Side-chain substitutions in a nanobody designed against the toxin RelE

The target is the addiction module toxin RelE from Enterobacterales: MGVYKARRFSQSTKKLGIHDKVLMAAAEEVMQGIWEADLGSGVIKKRLPLQQGKSGGARTIIFFKSANHVFFYDGWSKSGLSSKGTKEIEDDELAAYKKMANAFLAFSNKQIEDLIETGFLIEVKNER

The starting nanobody is: QVQLQESGGGLVQAGGSLRLSCAASGSISSFSILGWYRQAPGKLRELVAAIISSGETNYADSVKGRFTISRDNAKNTVYLQMNSLKAEDTAVYYCNARRFLDGGSPRYWGQGTQVTVSS

The two are predicted to dock like this:
């Protein structure tokens, strides 16, 4: 079992400065069932703390089911949300997340290695 | 069983352009990851560019902005457009394909094509 970031997560959170230590702590919480919301099909909404002085934290989409790997797939800050939207996550976005979660949570370890080797997944390193 | 054959390599002056092609003996639409690697003499083979089935691409930092990977599923061909070539791009370039099958990940390699960039 491992902790990974999708390339989409790395791109969408690039400016937020989220340290891998924060991602590992969040993954440990997710494995214990601690999250903001379970959106179904292994799609989890989780809030991450941001660097000191930033309020609201980051919102992230994580793919996880019991005894599986943890995948950070997408993220944004509160200030990065559409101020005019009525939903944080639109229905079509949620459907797409569920489809991607089904694919990610079905990957074998060898397929994960291939995605890491080609740069489409990044392993989150434990710094303990 | 899929065979990959690279072409389009050769000698080119620095600042020039080349387009590499990788022809597959079968459909490339079934491959999950298609990529280009290169190996210079005395160095380890390194990833240059990759494209996944969704169309998302990834590039080595040394080639970002200069190289573009693409594919044409109808022609069963993967391309590498190489612009603003530098002497450091001199290497044998290999096409690679990976298919996700039932938890497995069979890999296929071409035989390589030489690119030589003169300064």
């Amino acid at each position: 079992m491992g902790v990974y970031k999708a390339r989409r997560f790395s791109q969408s959170t690039k400016k937020l400065g989220i340290h891998d230590k924060v991602l590992m702590a969040a993954a440990e919480e997710v494995m214990q069932g601690i999250w903001e919301a379970d959106l179904g099909s292994g799609v989890i909404k989780k809030r991450l703390p941001l660097q000191q002085g930033k309020s609201g934290g980051a919102r992230t989409i994580i793919f996880f089911k019991s005894a599986n790997h943890v995948f950070f797939y997408d993220g944004w800050s509160k200030s990065g949300l559409s101020s005019k939207g009525t939903k944080e996550i639109e229905d079509d976005e949620l459907a797409a997340y569920k489809k991607m979660a089904n694919a990610f949570l079905a990957f074998s370890n060898k397929q994960i290695e291939d995605l890491i080797e080609t740069g489409f997944l990044i392993e989150v390193k434990n710094e303990r | 069983q899929v065979q990959l054959q690279e072409s389009g390599g050769g000698l080119v002056q620095a600042g020039g352009s080349l387009r590499l092609s990788c022809a597959a003996s079968g459909s490339i639409s079934s491959f999950s990851i298609l990529g280009w690697y290169r190996q210079a003499p005395g160095k380890l083979r390194e990833l240059v560019a990759a494209i996944i089935s969704s169309g998302e691409t990834n590039y080595a930092d040394s080639v970002k902005g200069r190289f573009t990977i693409s594919r044409d599923n109808a022609k069963n061909t993967v391309y590498l457009q190489m612009n603003s070539l530098k002497a450091e791009d001199t290497a044998v370039y290999y096409c690679n394909a990976r298919r996700f099958l039932d938890g497995g990940s069979p890999r296929y390699w071409g035989q390589g094509t030489q690119v030589t960039v003169s300064s």

Residues are numbered sequentially along each chain, not by an antibody scheme. The site combines a helical stretch of the target, bearing Gln111, Asp114, Leu115, Glu117 and Thr118, with nearby Arg7 and the loop residues Phe107, Ser108 and Phe120. The nanobody's CDR3 covers the acidic part of the helix, while CDR2 lies against the target's Thr118, Phe120 and Arg7.

All structures and binding changes here are computed predictions, not measurements. Every substitution is in the nanobody, and each step is compared with the reference, the best design so far.

The first step combines Leu101Glu and Ser105Tyr in CDR3. Leu101 grazes the target's Gln111, and Ser105 hydrogen bonds to its Asp114. Predicted affinity falls sharply, and no reliable binding pose emerges. Added negative charge near an acidic helix, or a bulky ring replacing serine, could be responsible. The starting design remains the reference.

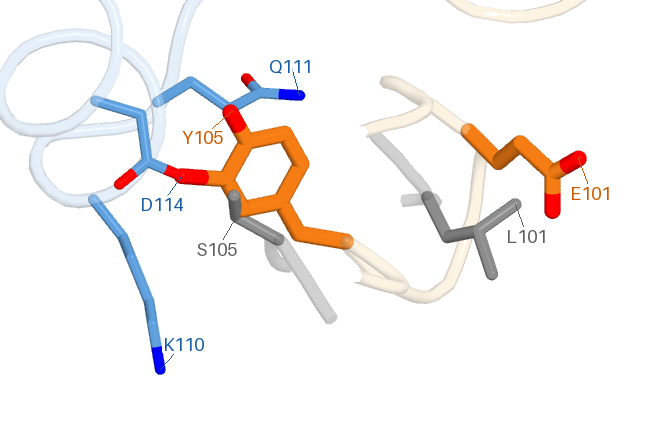
Ser105Tyr and Leu101Glu near target Lys110, Gln111 and Asp114, with old side chains gray, new ones orange and target residues blue. Each close-up shows one of several predicted models, with close polar atoms joined by dashes; the description keeps to bonds found in a majority of the models.

Step two makes Ile33Leu, Asn58His and Arg98Gly. Ile33, in CDR1, packs on the target's Asp114, Leu115 and Thr118. Asn58, in CDR2, hydrogen bonds to target Arg7 and the Thr118 backbone, and Arg98, in CDR3, forms salt bridges with target Asp114 and Glu117. The predicted effect is strongly negative, leaving no credible pose. Glycine cannot supply those salt bridges, although any of the changes may contribute.

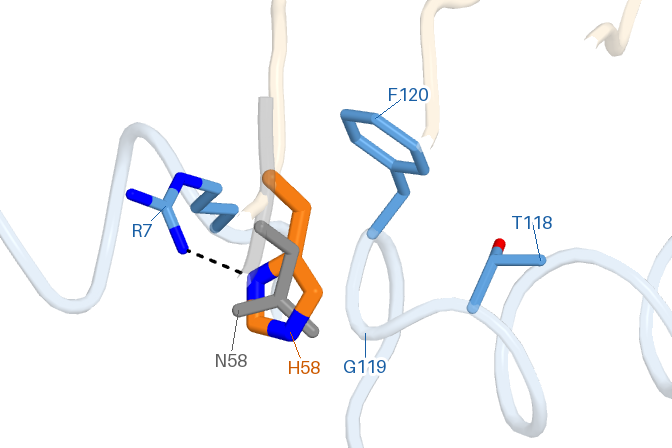
Asn58His beside target Arg7, Thr118, Gly119 and Phe120.

Phe100Trp and Gly104Asp follow, both in CDR3. Phe100 rests on the target's Phe107, Gln111, Asp114 and Leu115, while the Gly104 backbone hydrogen bonds to that Gln111. The pair is predicted to strengthen binding and becomes the reference. Trp100 keeps most of the packing and adds a hydrogen bond to target Asp114, whereas Asp104 gives up the backbone bond and only brushes target Lys110. Tryptophan's broad ring and NH donor plausibly suit this partly greasy, partly acidic patch, though its effect is not isolated.

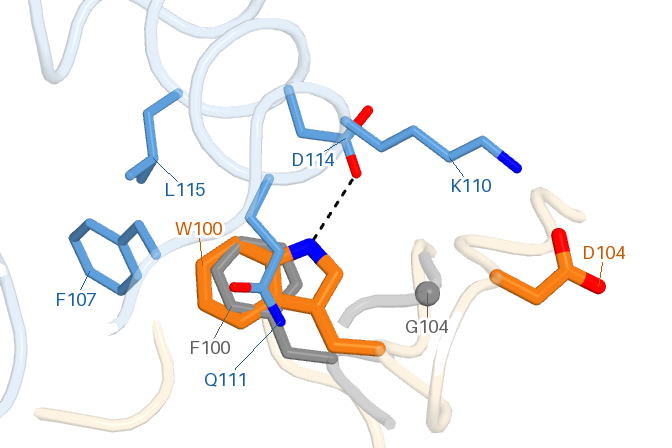
Phe100Trp and Gly104Asp with target Phe107, Lys110, Gln111, Asp114 and Leu115.

Step four, Arg98Lys with Arg107Gln, replaces CDR3 arginines that each form salt bridges with the target's Asp114 and Glu117. It is predicted to stabilize the complex, and both substitutions are kept. Lys98 retains the bridge to Glu117, while Gln107 makes no lasting contact. The nanobody's framework Tyr37 gains a hydrogen bond to Glu117 and Trp100 packs on Asp114, though Ser105 loses its bond. One positive side chain may serve these acids better than a crowded pair.

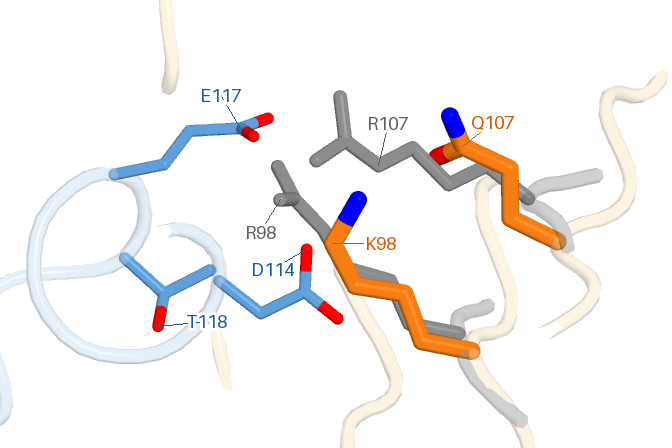
Arg98Lys and Arg107Gln near target Asp114, Glu117 and Thr118.

Next come Asn58Asp and Trp100Ile. Asn58 bonds to the backbone of target Thr118 and packs on Gly119 and Phe120, while Trp100 spans the patch from target Phe107 to Leu115. Predicted affinity drops steeply, and the pose becomes uncertain. Aspartate lacks the amide donor that a backbone carbonyl accepts, and isoleucine has neither ring nor donor, so either could explain the loss.

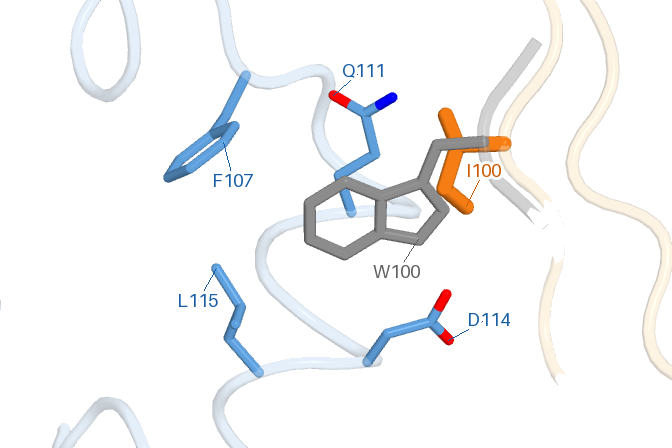
Trp100Ile, laid onto the reference pose, with target Phe107, Gln111, Asp114 and Leu115.

Step six brings Ile52Leu, Leu101Ile and Pro106Tyr. Ile52, in CDR2, packs on the target's Phe120, and the CDR3 residues have no persistent contact. The predicted effect is positive, making this the new reference. Leu52 still meets Phe120, and Ile101 and Tyr106 still make no stable contact. Their neighbors do change: the Gly103 backbone bonds to target Ser108, Asp104 forms a salt bridge with target Lys110, and Ser105 regains its bond to target Asp114. The substitutions may act indirectly, by reshaping CDR3.

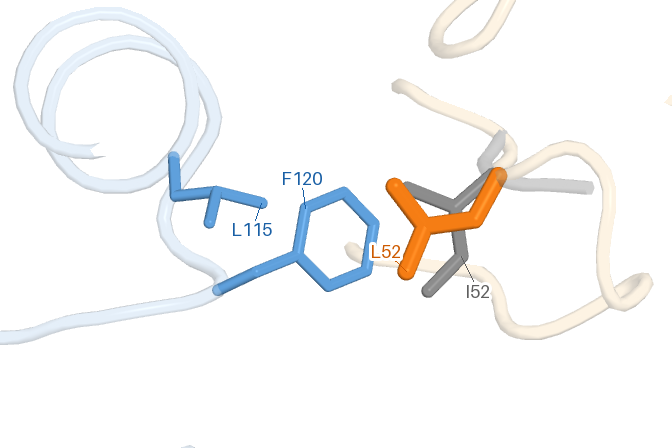
Ile52Leu beside target Leu115 and Phe120.

Ile33Tyr and Leu52Val then alter residues lying on the target's Asp114 and Thr118, and on its Phe120, respectively. They are predicted to destabilize the complex severely, with no dependable pose. Valine shortens the reach at 52, but still smaller residues there prove less disruptive, so crowding by tyrosine at 33 is the likelier cause.

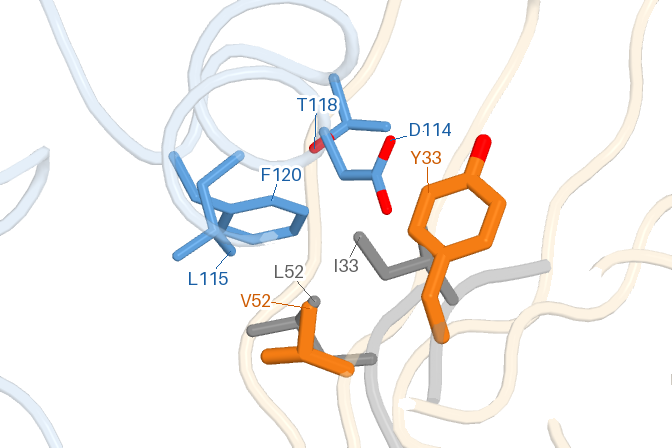
Ile33Tyr and Leu52Val with target Asp114, Leu115, Thr118 and Phe120.

Step eight enlarges CDR2 side chains through Ala50Met and Thr57Trp. Ala50 packs on the target's Thr118 and Phe120, while Thr57 only skims its Arg7 and Phe120. Predicted affinity falls. The new residues have the same partners, so the contacts do not explain the decline, though space at 50 may be tight.

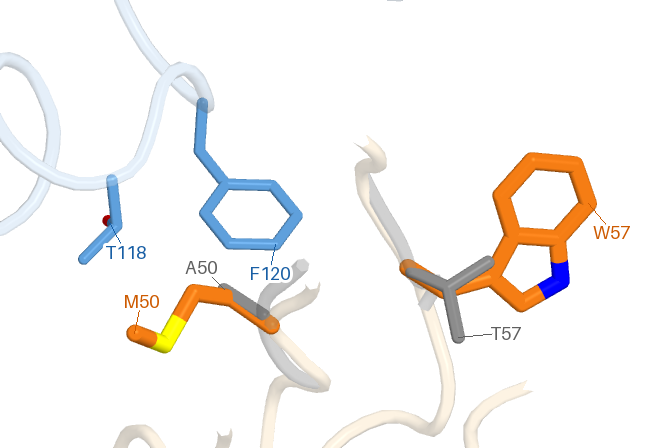
Ala50Met and Thr57Trp near target Thr118 and Phe120.

Glu56Val, Lys98Asn and Ser105Tyr make up step nine. Glu56, in CDR2, leans on target Phe120, Lys98 pairs with target Glu117, and Ser105 bonds to target Asp114. The combination is predicted to weaken binding greatly, and no convincing pose remains. Asparagine removes the charge facing Glu117, and tyrosine at 105 again accompanies a lost pose, so both are suspects.

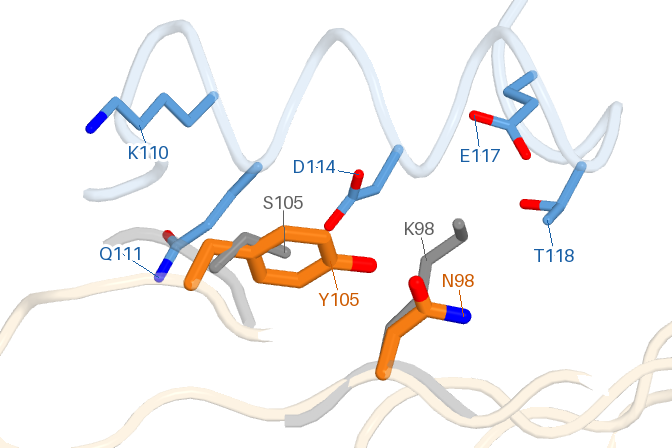
Ser105Tyr and Lys98Asn, laid onto the reference pose, with target Lys110, Gln111, Asp114, Glu117 and Thr118.

Step ten tries Glu56Tyr, Lys98Arg and Trp100Tyr, at residues touching the target's Phe120, its acidic pair, and its Phe107 to Leu115 patch, respectively. The predicted effect is negative. Tyr56 trades Phe120 for a hydrogen bond to target Tyr73, and Arg98 bridges both acids. Tyr100 still bonds to target Asp114 but no longer packs on Phe107 or Leu115, and the nanobody's Tyr37, Gly103 and Asp104 lose their polar links. These losses apparently outweigh the added salt bridge.

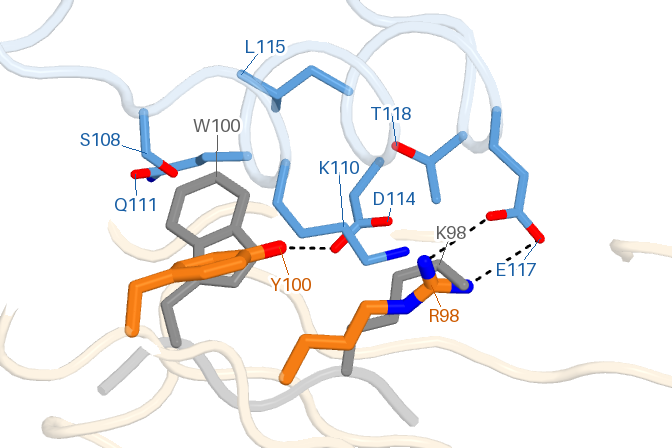
Trp100Tyr and Lys98Arg with target Lys110, Gln111, Asp114, Leu115 and Glu117.

With Ile33His and Trp100Gln, polar side chains replace residues packed along the target helix, Ile33 on Asp114 and Thr118, and Trp100 around Gln111 and Leu115. Predicted affinity plunges, and the nanobody cannot be placed with confidence. Glutamine can donate a hydrogen bond but offers no ring, which suggests that a donor alone is insufficient at 100, although histidine may share the blame.

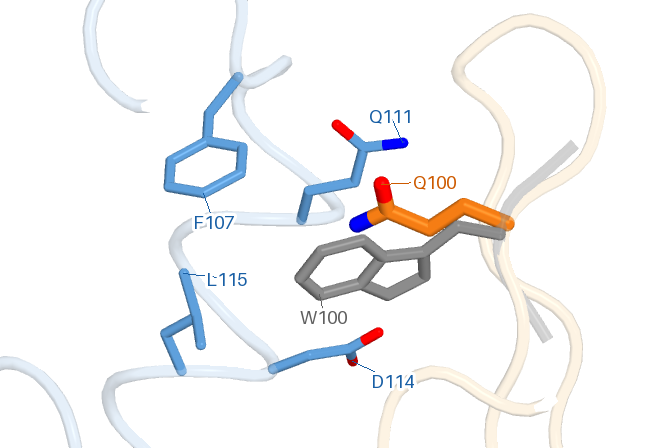
Trp100Gln, laid onto the reference pose, with target Phe107, Gln111, Asp114 and Leu115.

Step twelve pairs Leu52Ser with Ser105Asp, changing the contact with target Phe120 and the hydrogen bond to target Asp114. It is predicted to destabilize the complex. Ser52 still touches Phe120. Asp105 packs on target Lys110 but sits close to the like-charged Asp114, and the links from Gly103 to target Ser108 and from Asp104 to target Lys110 disappear. Repulsion probably displaces the loop.

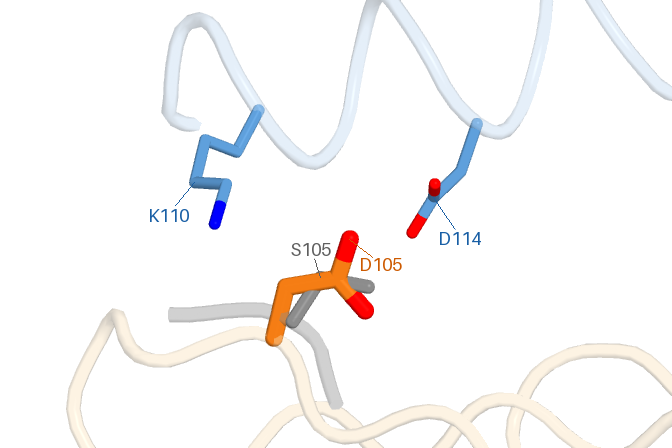
Ser105Asp near target Lys110 and Asp114.

Ala50Tyr and Asn58Thr come next. Ala50 sits against the target's Thr118 and Phe120, and Asn58 bonds to its Arg7 and Thr118 backbone. The predicted effect is heavily negative, with no trustworthy pose. Tyrosine may not fit where alanine does, and threonine is probably too short to reproduce the amide's bonds.

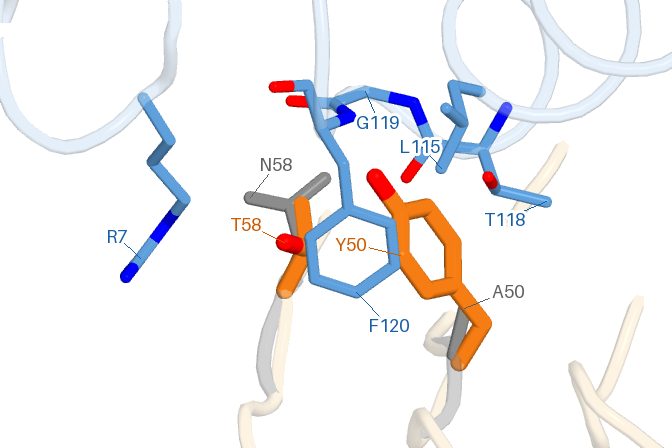
Asn58Thr and Ala50Tyr, laid onto the reference pose, with target Arg7, Thr118, Gly119 and Phe120.

Step fourteen makes Leu52Gly, Glu56Asp and Asp102Tyr. Leu52 and Glu56 both pack on target Phe120, while Asp102, in CDR3, has no regular partner. The trio is predicted to weaken binding. Asp56 keeps its contact, but Gly52 scarcely reaches Phe120 and Tyr102 merely grazes target Gln111. Reduced nonpolar cover on the phenyl ring is a reasonable explanation.

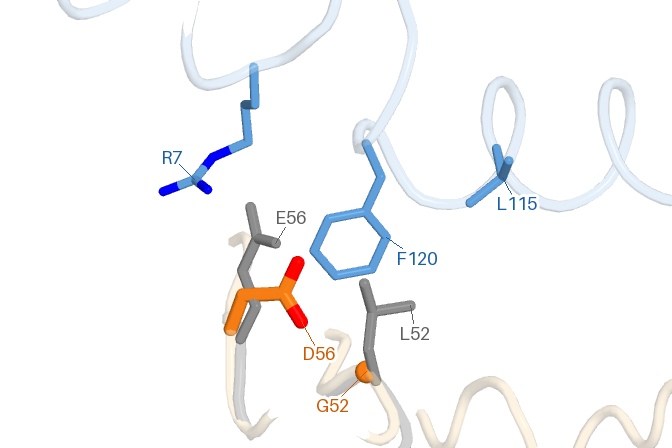
Glu56Asp and Leu52Gly with target Arg7, Leu115 and Phe120.

Ile33Lys and Lys98Asn move a positive charge from position 98, where it pairs with target Glu117, to position 33, where isoleucine packs on target Asp114 and Thr118. Predicted affinity falls drastically and the pose is unresolved. A lysine near the acids evidently does not compensate, perhaps because 33 needs a compact nonpolar group.

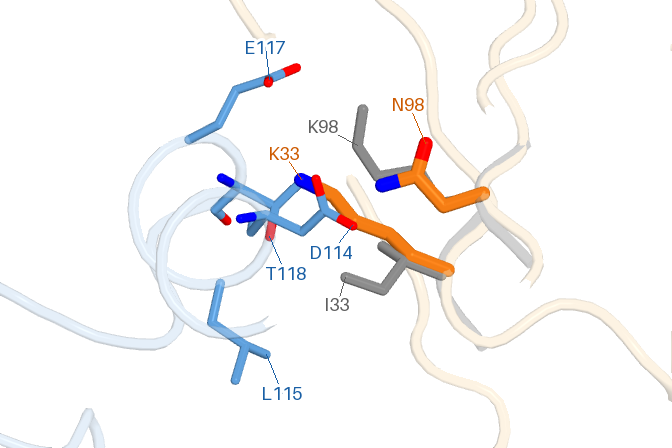
Ile33Lys and Lys98Asn, laid onto the reference pose, with target Asp114, Leu115, Glu117 and Thr118.

Step sixteen joins Glu56Trp to Ser105Asp, replacing residues that contact the target's Phe120 and Asp114, respectively. Binding is predicted to weaken. Trp56 hardly meets Phe120, and Asn58 loses its bond to target Arg7. Asp105 again lies near Asp114, and the same Gly103 and Asp104 links vanish, supporting the idea of repulsion.

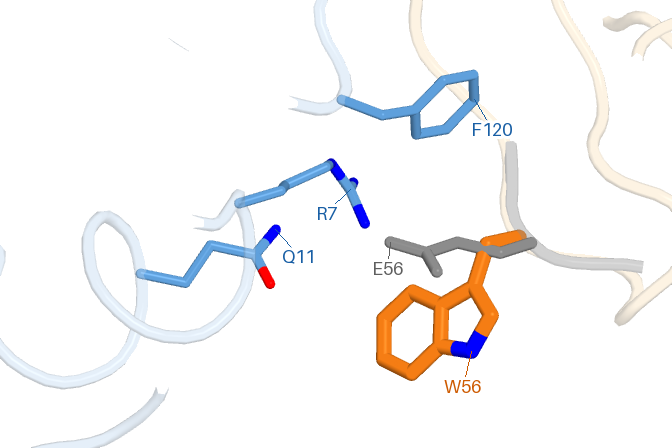
Glu56Trp near target Arg7, Gln11 and Phe120.

Ala50Leu and Ile51Val follow in CDR2, where Ala50 abuts the target's Thr118 and Phe120 and Ile51 only brushes that Phe120. The predicted effect is strongly negative. Both new residues keep those partners, yet Tyr37 loses its bond to target Glu117 and Asn58 leaves target Gly119. Leucine may wedge the surfaces apart, consistent with the other enlargements at 50.

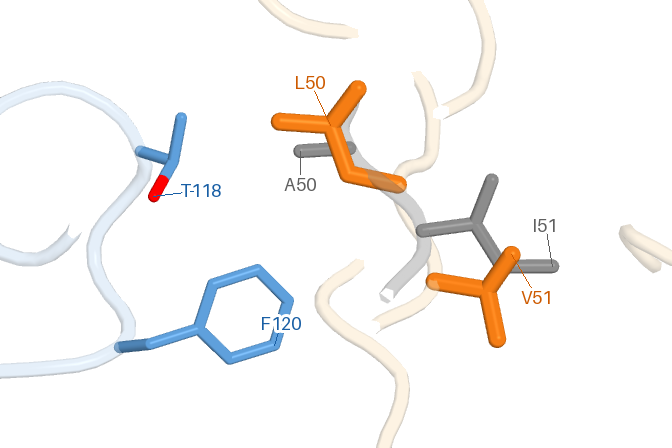
Ala50Leu and Ile51Val beside target Thr118 and Phe120.

Step eighteen combines Glu56Leu, Lys98Val and Trp100Ser. The old residues respectively touch target Phe120, bridge to target Glu117, and cover the patch around target Gln111 and Leu115. This is predicted to destabilize the complex greatly, leaving no reliable pose. Losing the charge and the ring together likely strips CDR3 of its main anchors.

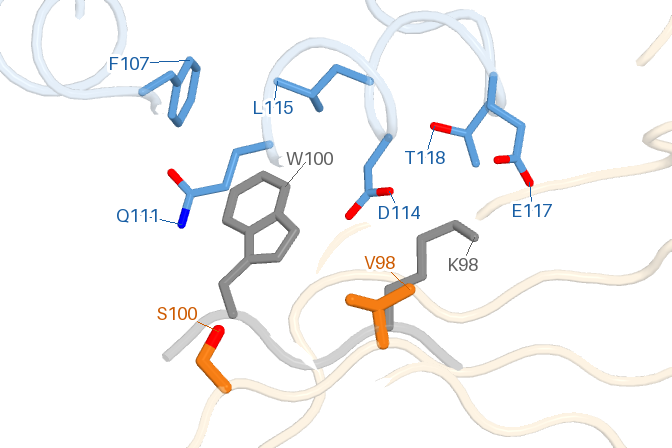
Trp100Ser and Lys98Val, laid onto the reference pose, with target Phe107, Gln111, Asp114, Leu115, Glu117 and Thr118.

The best design is the reference from step six, carrying Ile52Leu, Arg98Lys, Phe100Trp, Leu101Ile, Gly104Asp, Pro106Tyr and Arg107Gln. Its predicted binding is far stronger than the starting design's, with a confidently modelled interface. Its sequence is: QVQLQESGGGLVQAGGSLRLSCAASGSISSFSILGWYRQAPGKLRELVAAILSSGETNYADSVKGRFTISRDNAKNTVYLQMNSLKAEDTAVYYCNAKRWIDGDSYQYWGQGTQVTVSS

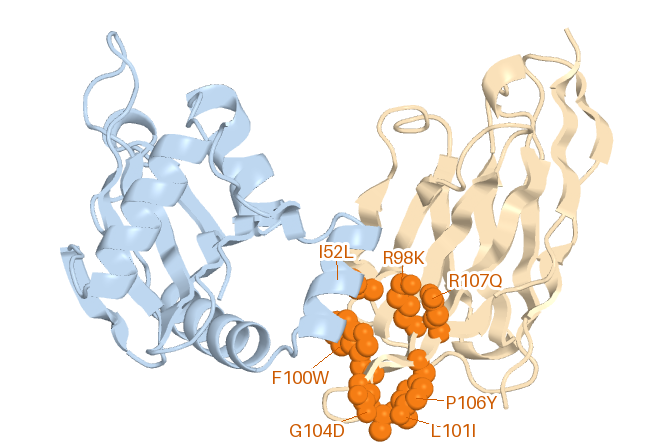
The whole final complex, with the target pale blue, the nanobody pale orange and side chains that differ from the start as orange spheres.

Because substitutions were made in groups, preferences at single positions are inferences. Along the target helix, the predictions favor tryptophan at nanobody position 100, covering Phe107, Gln111 and Leu115 while donating a hydrogen bond to Asp114. They favor a positive residue at 98, lysine in the best design, sharing target Glu117 with the nanobody's Tyr37. Ser105 suits target Asp114, Asp104 complements target Lys110, and the Gly103 backbone reaches target Ser108.

Around the target's Thr118 and Phe120, the predictions favor close nonpolar packing from Ile33, Leu47, Ala50 and Leu52, with Glu56 alongside and Asn58 bonding to target Arg7 and the Thr118 backbone. They disfavor enlarging 50, replacing Ile33 or Asn58, neutralizing 98, removing the ring at 100, and putting an acid or a bulky ring at 105.